Reshaping a minibinder against FliT

The target is the flagellar protein FliT from Massilia, possibly a single domain of it. The binding site is a long helical surface, with hydrophobic patches near both ends and charged side chains across the middle. A 76-residue minibinder lies along it, making most of its contacts through its second helix.

Target sequence: MMNADEVLAVYERVSALNEQMLAAAQRSDWDNLLMLEADCHDQVEVLKKNAPIQGLSSEVRARKIELIQRILACDREIRSITETWTKQLAALLGNTSSQRKLNAAYGMSR

Starting binder: NEAIRRFERKVREAREELEEKQGEIEKLMEKVKDTGAEQAMDLLKAEYRLAGLRYFFEVEYHPEELIDALEAEAAQ

Predicted complex (target, then binder):
């Protein structure tokens, strides 16, 4: 079972990762975005697999809520960028002559 | 009470939004999987997980508040 300091450290880590993901998305740094997202996913899994701690002080609870609000604000901005990207991808997939463009645009990172 | 109904509505709406978004992503993943566009597939997988993360932080991170509200209602 995690204590309050450990829980807050995870929320702070996730918040920082989301800010870094937003910055990566804004500059179209998809490789870095993917690495950051994988790290973020692992941290969130830690929260999901641990029982919520009980008896949080009002200060700790307030900090937790503040961090979650920052995470959701970053998510909203990241999602706006990725939804634009998703619409562009969908348009390319609807056109068979666009397969070469798709591979060039998205296949080269590997 | 009103707080519980508001929270339940928020959970229901967030769940529906998650399912719709992930369903859209899954359709794109199916179309991409045979194209060789590996970064596009990886980005779709990341977007799928980010939708789940958003849902988690919007509704699941408050389970103790929901549970407390429902228990208070049942005790009345």

All structures and outcomes here come from computation, and none from experiment. Each trial makes several substitutions in the template, the best design so far, and is compared with it. Substituted residues always belong to the binder, and the partners they contact belong to FliT.

Trial 1, L44→F + E47→S + F57→Y, scores far below the template. In the template, L44 rests on FliT's W85 and L89, E47 hydrogen-bonds to T86, and F57 fills a hydrophobic pocket that includes Y11, I68 and L72. Burying a hydroxyl there could be costly, but the variant has no reliable pose to check.

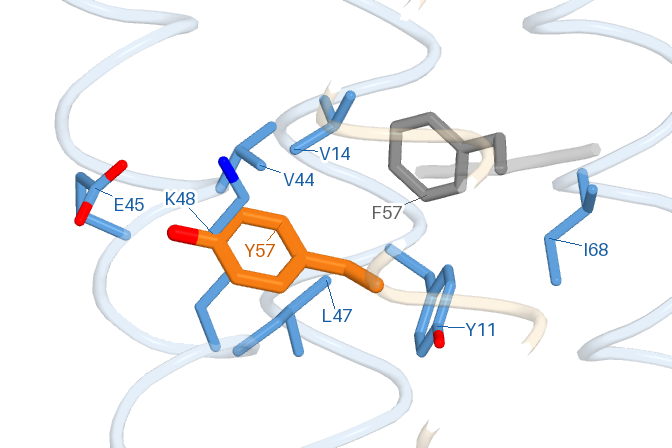
F57→Y laid onto the template's pose near FliT's Y11, V44 and I68, with the old side chain gray, the new one orange and target residues blue. In every panel, a dashed line is a polar contact in that particular model; the description keeps to bonds found in a majority of the models.

In trial 2, Q39→N + L50→T + F56→W, predicted affinity falls sharply. N39 trades contacts with FliT's D31 and Y106 for G107 and M108. T50 hydrogen-bonds to R79 but loses leucine's packing on M21, while W56 keeps the old partners. No single cause stands out.

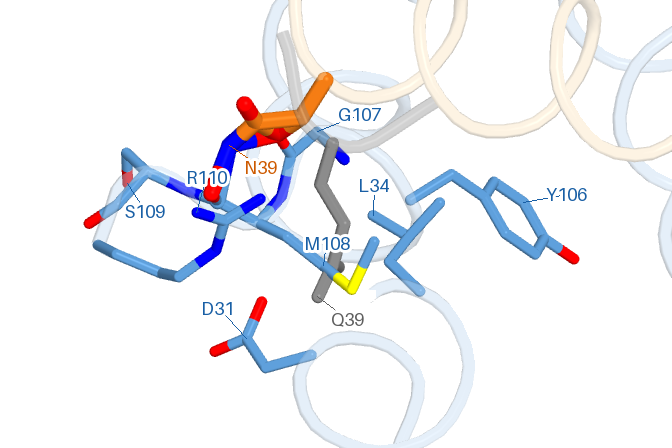
Q39→N near FliT's D31, Y106, G107 and M108.

Trial 3, L43→H + E47→D + Y61→D, is far inferior by the score. All three new residues form hydrogen bonds, but H43 leaves FliT's L34 and D61 gives up tyrosine's packing on I65 and I68. Polar bonds may be poor compensation for exposing hydrophobic surface.

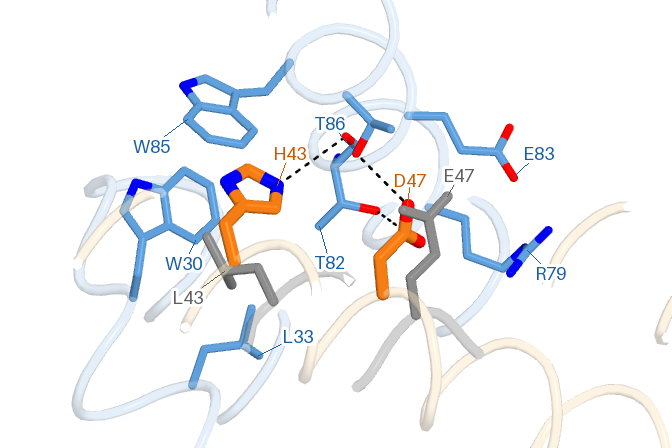
L43→H + E47→D near FliT's W30, T82, W85 and T86.

Trial 4, L28→Y + D42→Q + L50→V, scores about level with the template, which stays. Y28 spreads from FliT's A90 onto T86 and L93, Q42 adds a hydrogen bond to D31, and V50 moves from M21 and E37 to I78. Gains and losses may cancel.

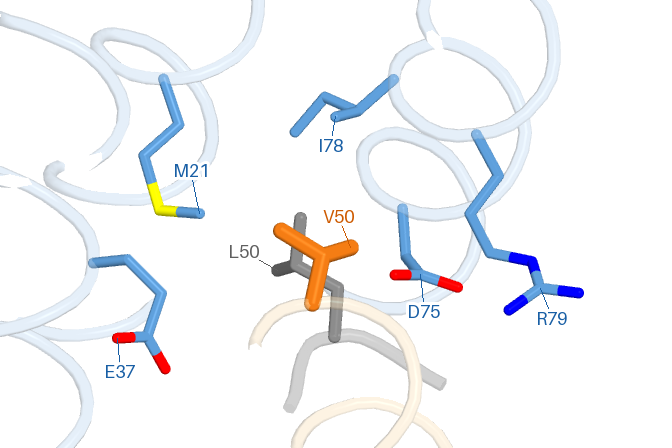
L50→V near FliT's M21, E37 and I78.

Trial 5, L28→V + E38→V + L43→F, is predicted to diminish binding greatly. V28 moves from FliT's A90 to L89, V38 loses the contact with R110, and F43 leaves L34 for T82 and T86. The pose shifts, perhaps because a rigid ring fits poorly where leucine sat.

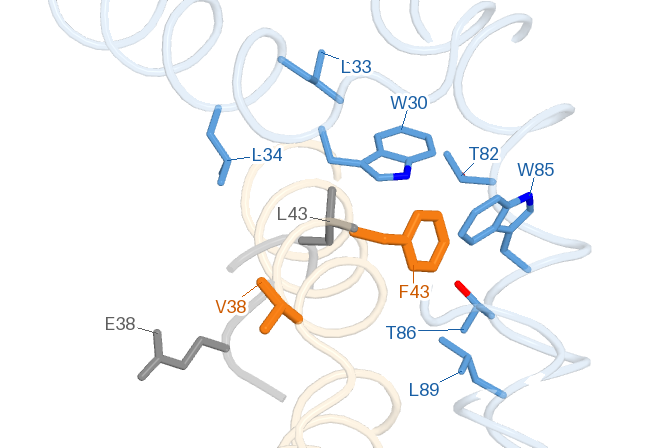
L43→F + E38→V with FliT's W30, L34 and W85.

With L43→N + E47→G + E58→S in trial 6, predicted affinity drops steeply, and the binder's placement is uncertain. The substitutions remove leucine from between FliT's W30 and W85, the side chain that bonds to T86, and much of the one resting on L72. Glycine may also weaken the helix.

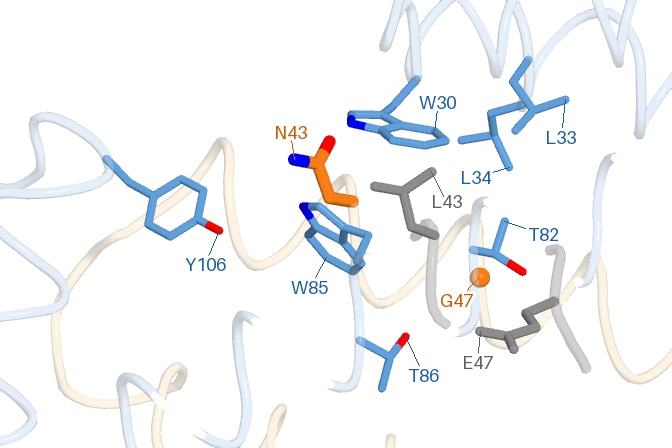
L43→N + E47→G near FliT's W30, W85 and T86.

Trial 7, D42→L + L43→Y + R49→S, scores below the template. L42 only grazes FliT's L34, and S49 replaces a salt bridge to E37 with a hydrogen bond. Y43 bonds to T82 and T86 but leaves L34, and the pose shifts, as it did with phenylalanine at this position.

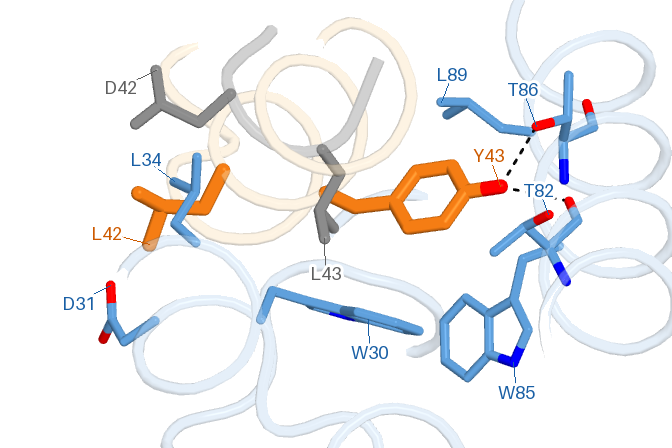
L43→Y + D42→L near FliT's W30, L34, T82 and T86.

Trial 8, T35→M + A40→V + R54→H, proves much inferior by the score. M35 and V40 pack on FliT's L93, W85 and L89, while contacts with L102 and Y106 disappear. H54 hydrogen-bonds to D75 where arginine made a salt bridge. Histidine is shorter and mostly uncharged, so it may anchor less firmly.

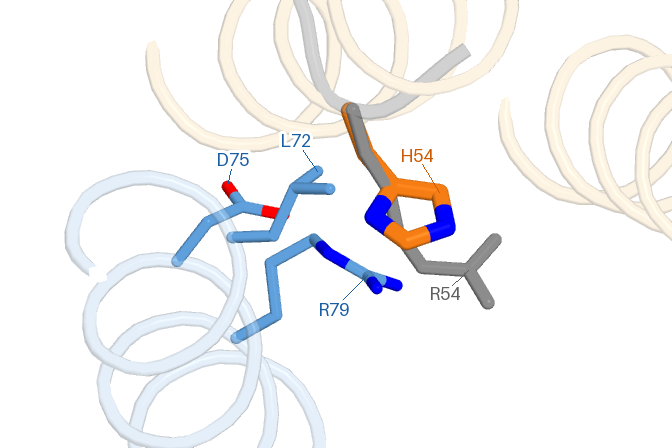
R54→H with FliT's L72, D75 and R79.

Trial 9, E38→M + L43→M + A46→R, lands far below the template in score. The original residues touch FliT's R110, the W30 patch and E37, respectively. Arginine might pair with E37 or simply crowd it, but no dependable pose emerges to explain the loss.

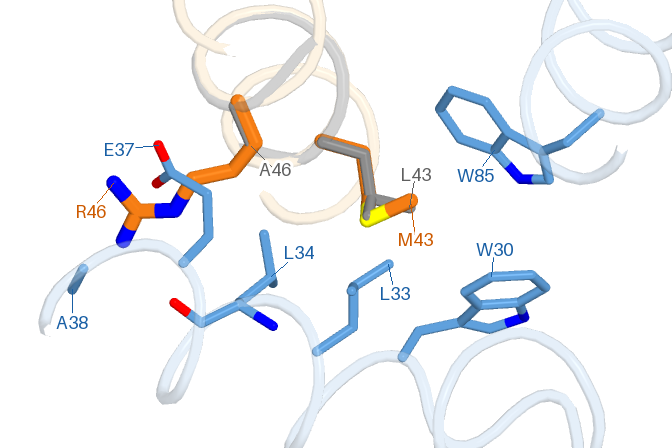
L43→M + A46→R near FliT's W30, L34 and E37.

In trial 10, K21→E + F57→M + D68→N, predicted affinity rises. Binder position 21 switches its salt bridge from FliT's E83 to R79. M57 keeps Y11, I68, I71 and L72 but releases V14, V44 and L47, and N68 newly brushes R61 and I65. Flexible methionine may settle more easily into the pocket, though the credit is shared. All three substitutions enter the template.

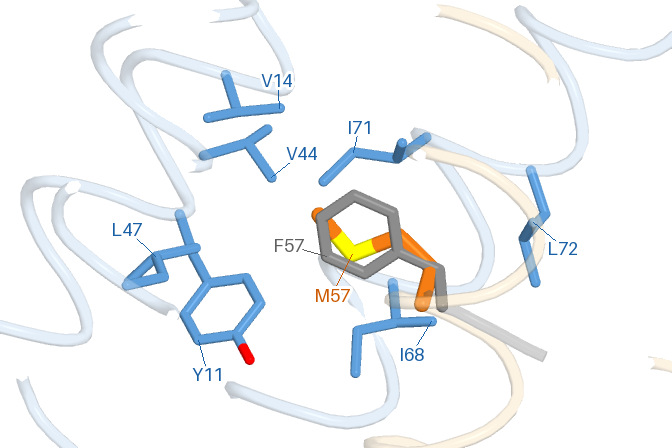
F57→M among FliT's Y11, I68, I71 and L72.

Trial 11, K31→Q + R49→N + R54→E, is predicted to diminish binding severely. Q31 still touches FliT's L93, but N49 can only hydrogen-bond to E37. E54 gains a salt bridge to R79 while facing the like charge of D75. Losing both arginine bridges to these acids is a plausible cause.

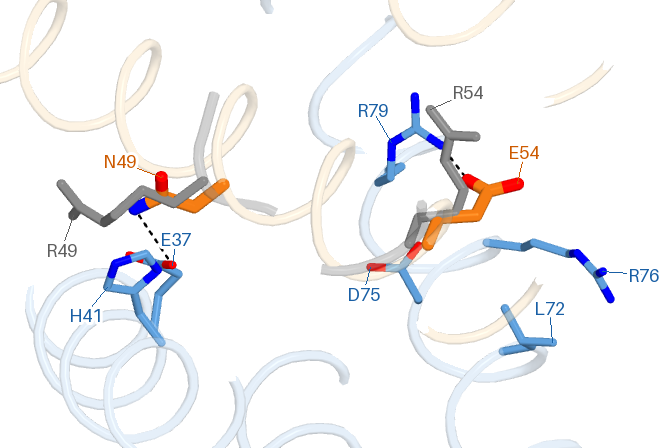
R54→E + R49→N near FliT's E37, D75 and R79.

Trial 12, Q39→L + L53→A + P63→I, is superior by the score. L39 exchanges a hydrogen bond to FliT's D31 for packing on W30, a natural partner for leucine. A53 still reaches V44 with less bulk. I63 makes no lasting contact, but removing proline may steady the helix nearby, where the binder's E64 and N68 gain hydrogen bonds to FliT's R61. This variant becomes the template.

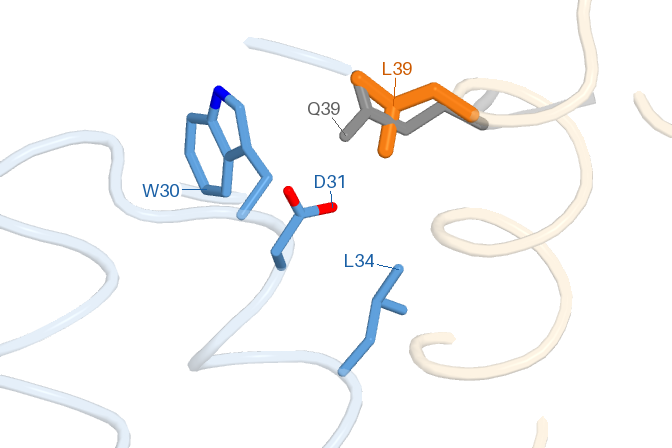
Q39→L beside FliT's W30, D31 and L34.

Trial 13, E20→A + E47→Q + L50→R, leaves predicted affinity essentially unchanged, and the template stays. Binder position 20 has no stable partner either way. Q47 preserves glutamate's contacts, including the bond to FliT's T86, so charge seems unnecessary there. R50 leaves M21 and bridges to D75, with no net benefit.

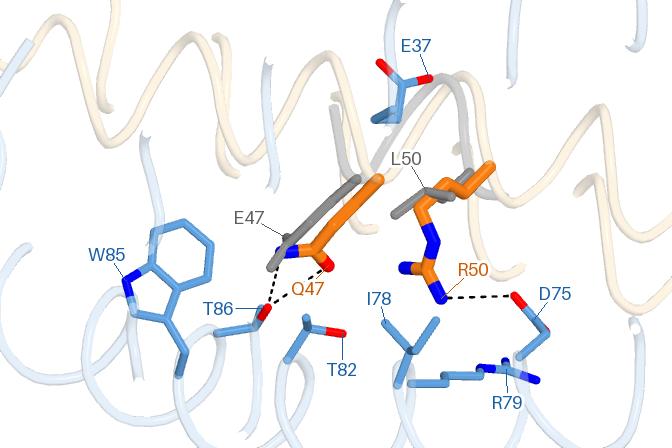
L50→R + E47→Q near FliT's D75, I78, W85 and T86.

Trial 14, K10→L + D42→F + F56→Y, roughly ties the template and is not kept. Binder position 10 stays off the interface, F42 rests on FliT's L34 as aspartate did, and Y56 retains V44, L47 and K48. The similar contacts fit the similar score.

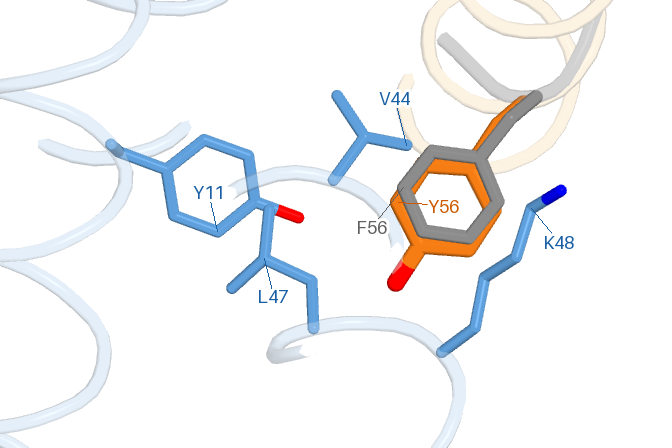
F56→Y against FliT's V44, L47 and K48.

For trial 15, L44→K + E60→V + N68→D, predicted affinity falls a long way. K44 abandons FliT's W85 and L89, a hydrophobic surface ill suited to a charge. V60 trades a salt bridge with K64 for packing on I68, while D68 bridges to R61. The pose shifts, and the binder's E17 and E21 both lose FliT's R79.

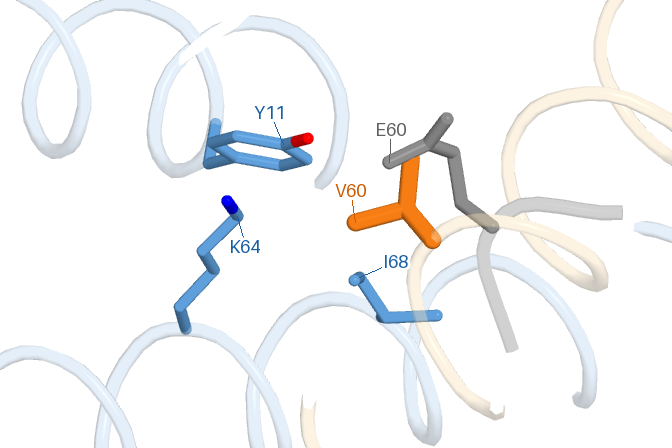
E60→V near FliT's Y11, K64 and I68.

Trial 16, E58→N + E64→F + N68→I, also scores far below the template. N58 loses FliT's L72, and F64 forfeits glutamate's salt bridges to R61 and K64 without finding a partner. The new isoleucine packs on I65 instead of bonding to R61, and the pose moves. This basic patch appears to prefer polar partners.

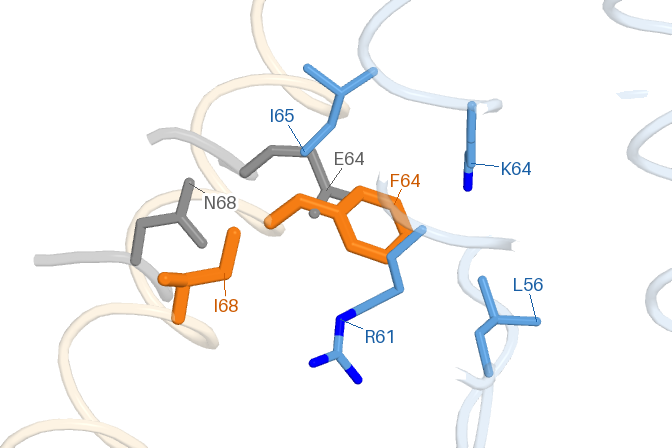
E64→F + N68→I near FliT's R61, K64 and I65.

Trial 17, E20→A + E47→L + E58→Q, is neither superior nor inferior by the score, so the template holds. A20 remains without a partner, and Q58 keeps FliT's L72. L47 in the binder drops the hydrogen bond to T86 but still packs on T82 and W85, suggesting that packing matters more here than the bond.

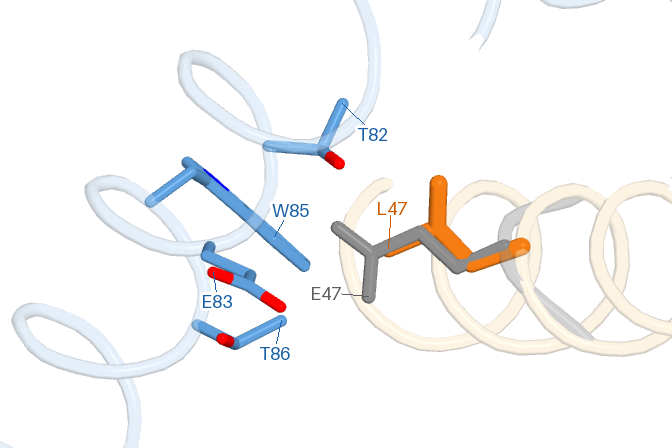
E47→L beside FliT's T82, W85 and T86.

Trial 18, A46→F + R54→Q + N68→E, is predicted to diminish binding. F46 reaches beyond FliT's E37 to M21, L33, L34 and T82, but the binder's L50 loses M21 and E37, possibly through crowding. Q54 gives up the salt bridge to D75, and E68 loses R61. A wider footprint at one position does not ensure a better interface.

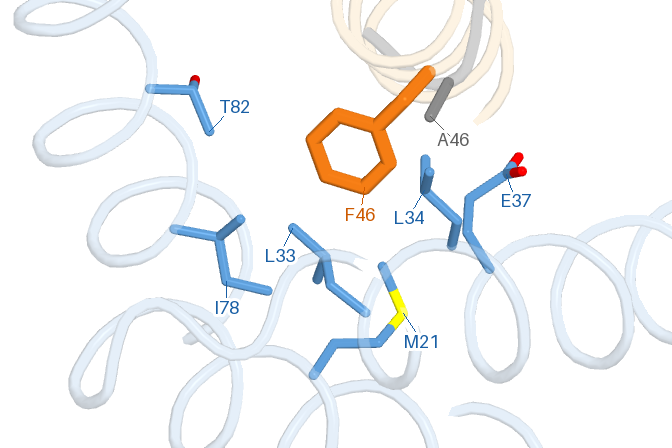
A46→F among FliT's M21, L33, L34 and E37.

Trial 19, E20→A + E47→L + F56→Y, makes no clear difference to predicted affinity and is not kept. A20 has no steady contact, the new leucine again covers FliT's T82 and W85, and Y56 retains phenylalanine's partners. This agrees with the tolerance seen in trials 14 and 17.

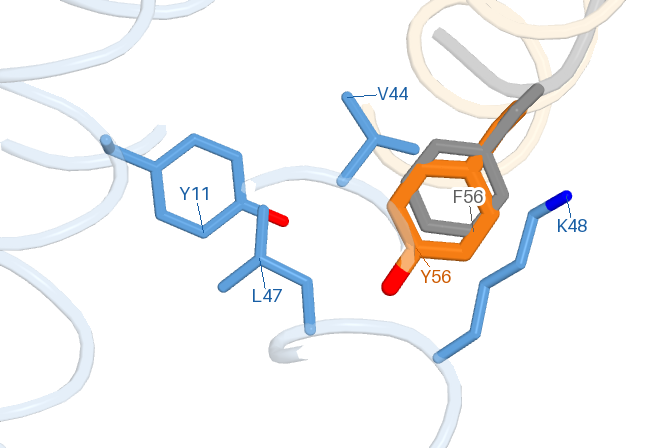
F56→Y with FliT's Y11, V44, L47 and K48.

The best design overall comes from trial 12 and carries K21→E + Q39→L + L53→A + F57→M + P63→I + D68→N. It scores far above the starting binder, and its interface is predicted with confidence.

Final binder: NEAIRRFERKVREAREELEEEQGEIEKLMEKVKDTGAELAMDLLKAEYRLAGARYFMEVEYHIEELINALEAEAAQ

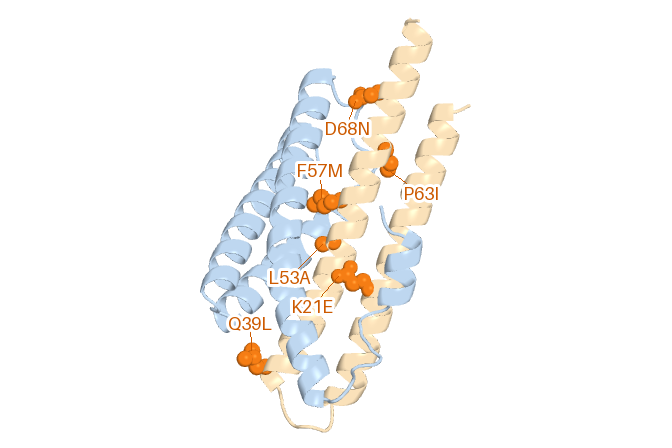
The final complex, with FliT pale blue, the binder pale orange and side chains that differ from the start as orange spheres.

Because the substitutions come in groups, advice on any one position is an inference. The predictions favor hydrophobic anchors at both ends of the site. At one end, binder leucines 39, 43 and 44 cover FliT's W30, L34, W85 and L89. Toward the other, the binder's M57 sits among FliT's Y11, I68, I71 and L72, flanked by aromatic binder residues at 56 and 61, with alanine sufficient at 53.

They also favor matched charges: binder arginines 49 and 54 against FliT's E37 and D75, glutamates 17 and 21 against R79, and glutamates 60 and 64 against the patch formed by K64 and R61. Binder position 47 accepts glutamate, glutamine or leucine, apparently needing enough length to pack on FliT's T82 and W85, while 42 and 50 allow some variety.

The predictions argue against replacing the binder's L43 or L44, shortening position 47, removing either arginine, or making 60 and 64 hydrophobic. Every variant that does so scores lower, even when it adds hydrogen bonds or packing elsewhere.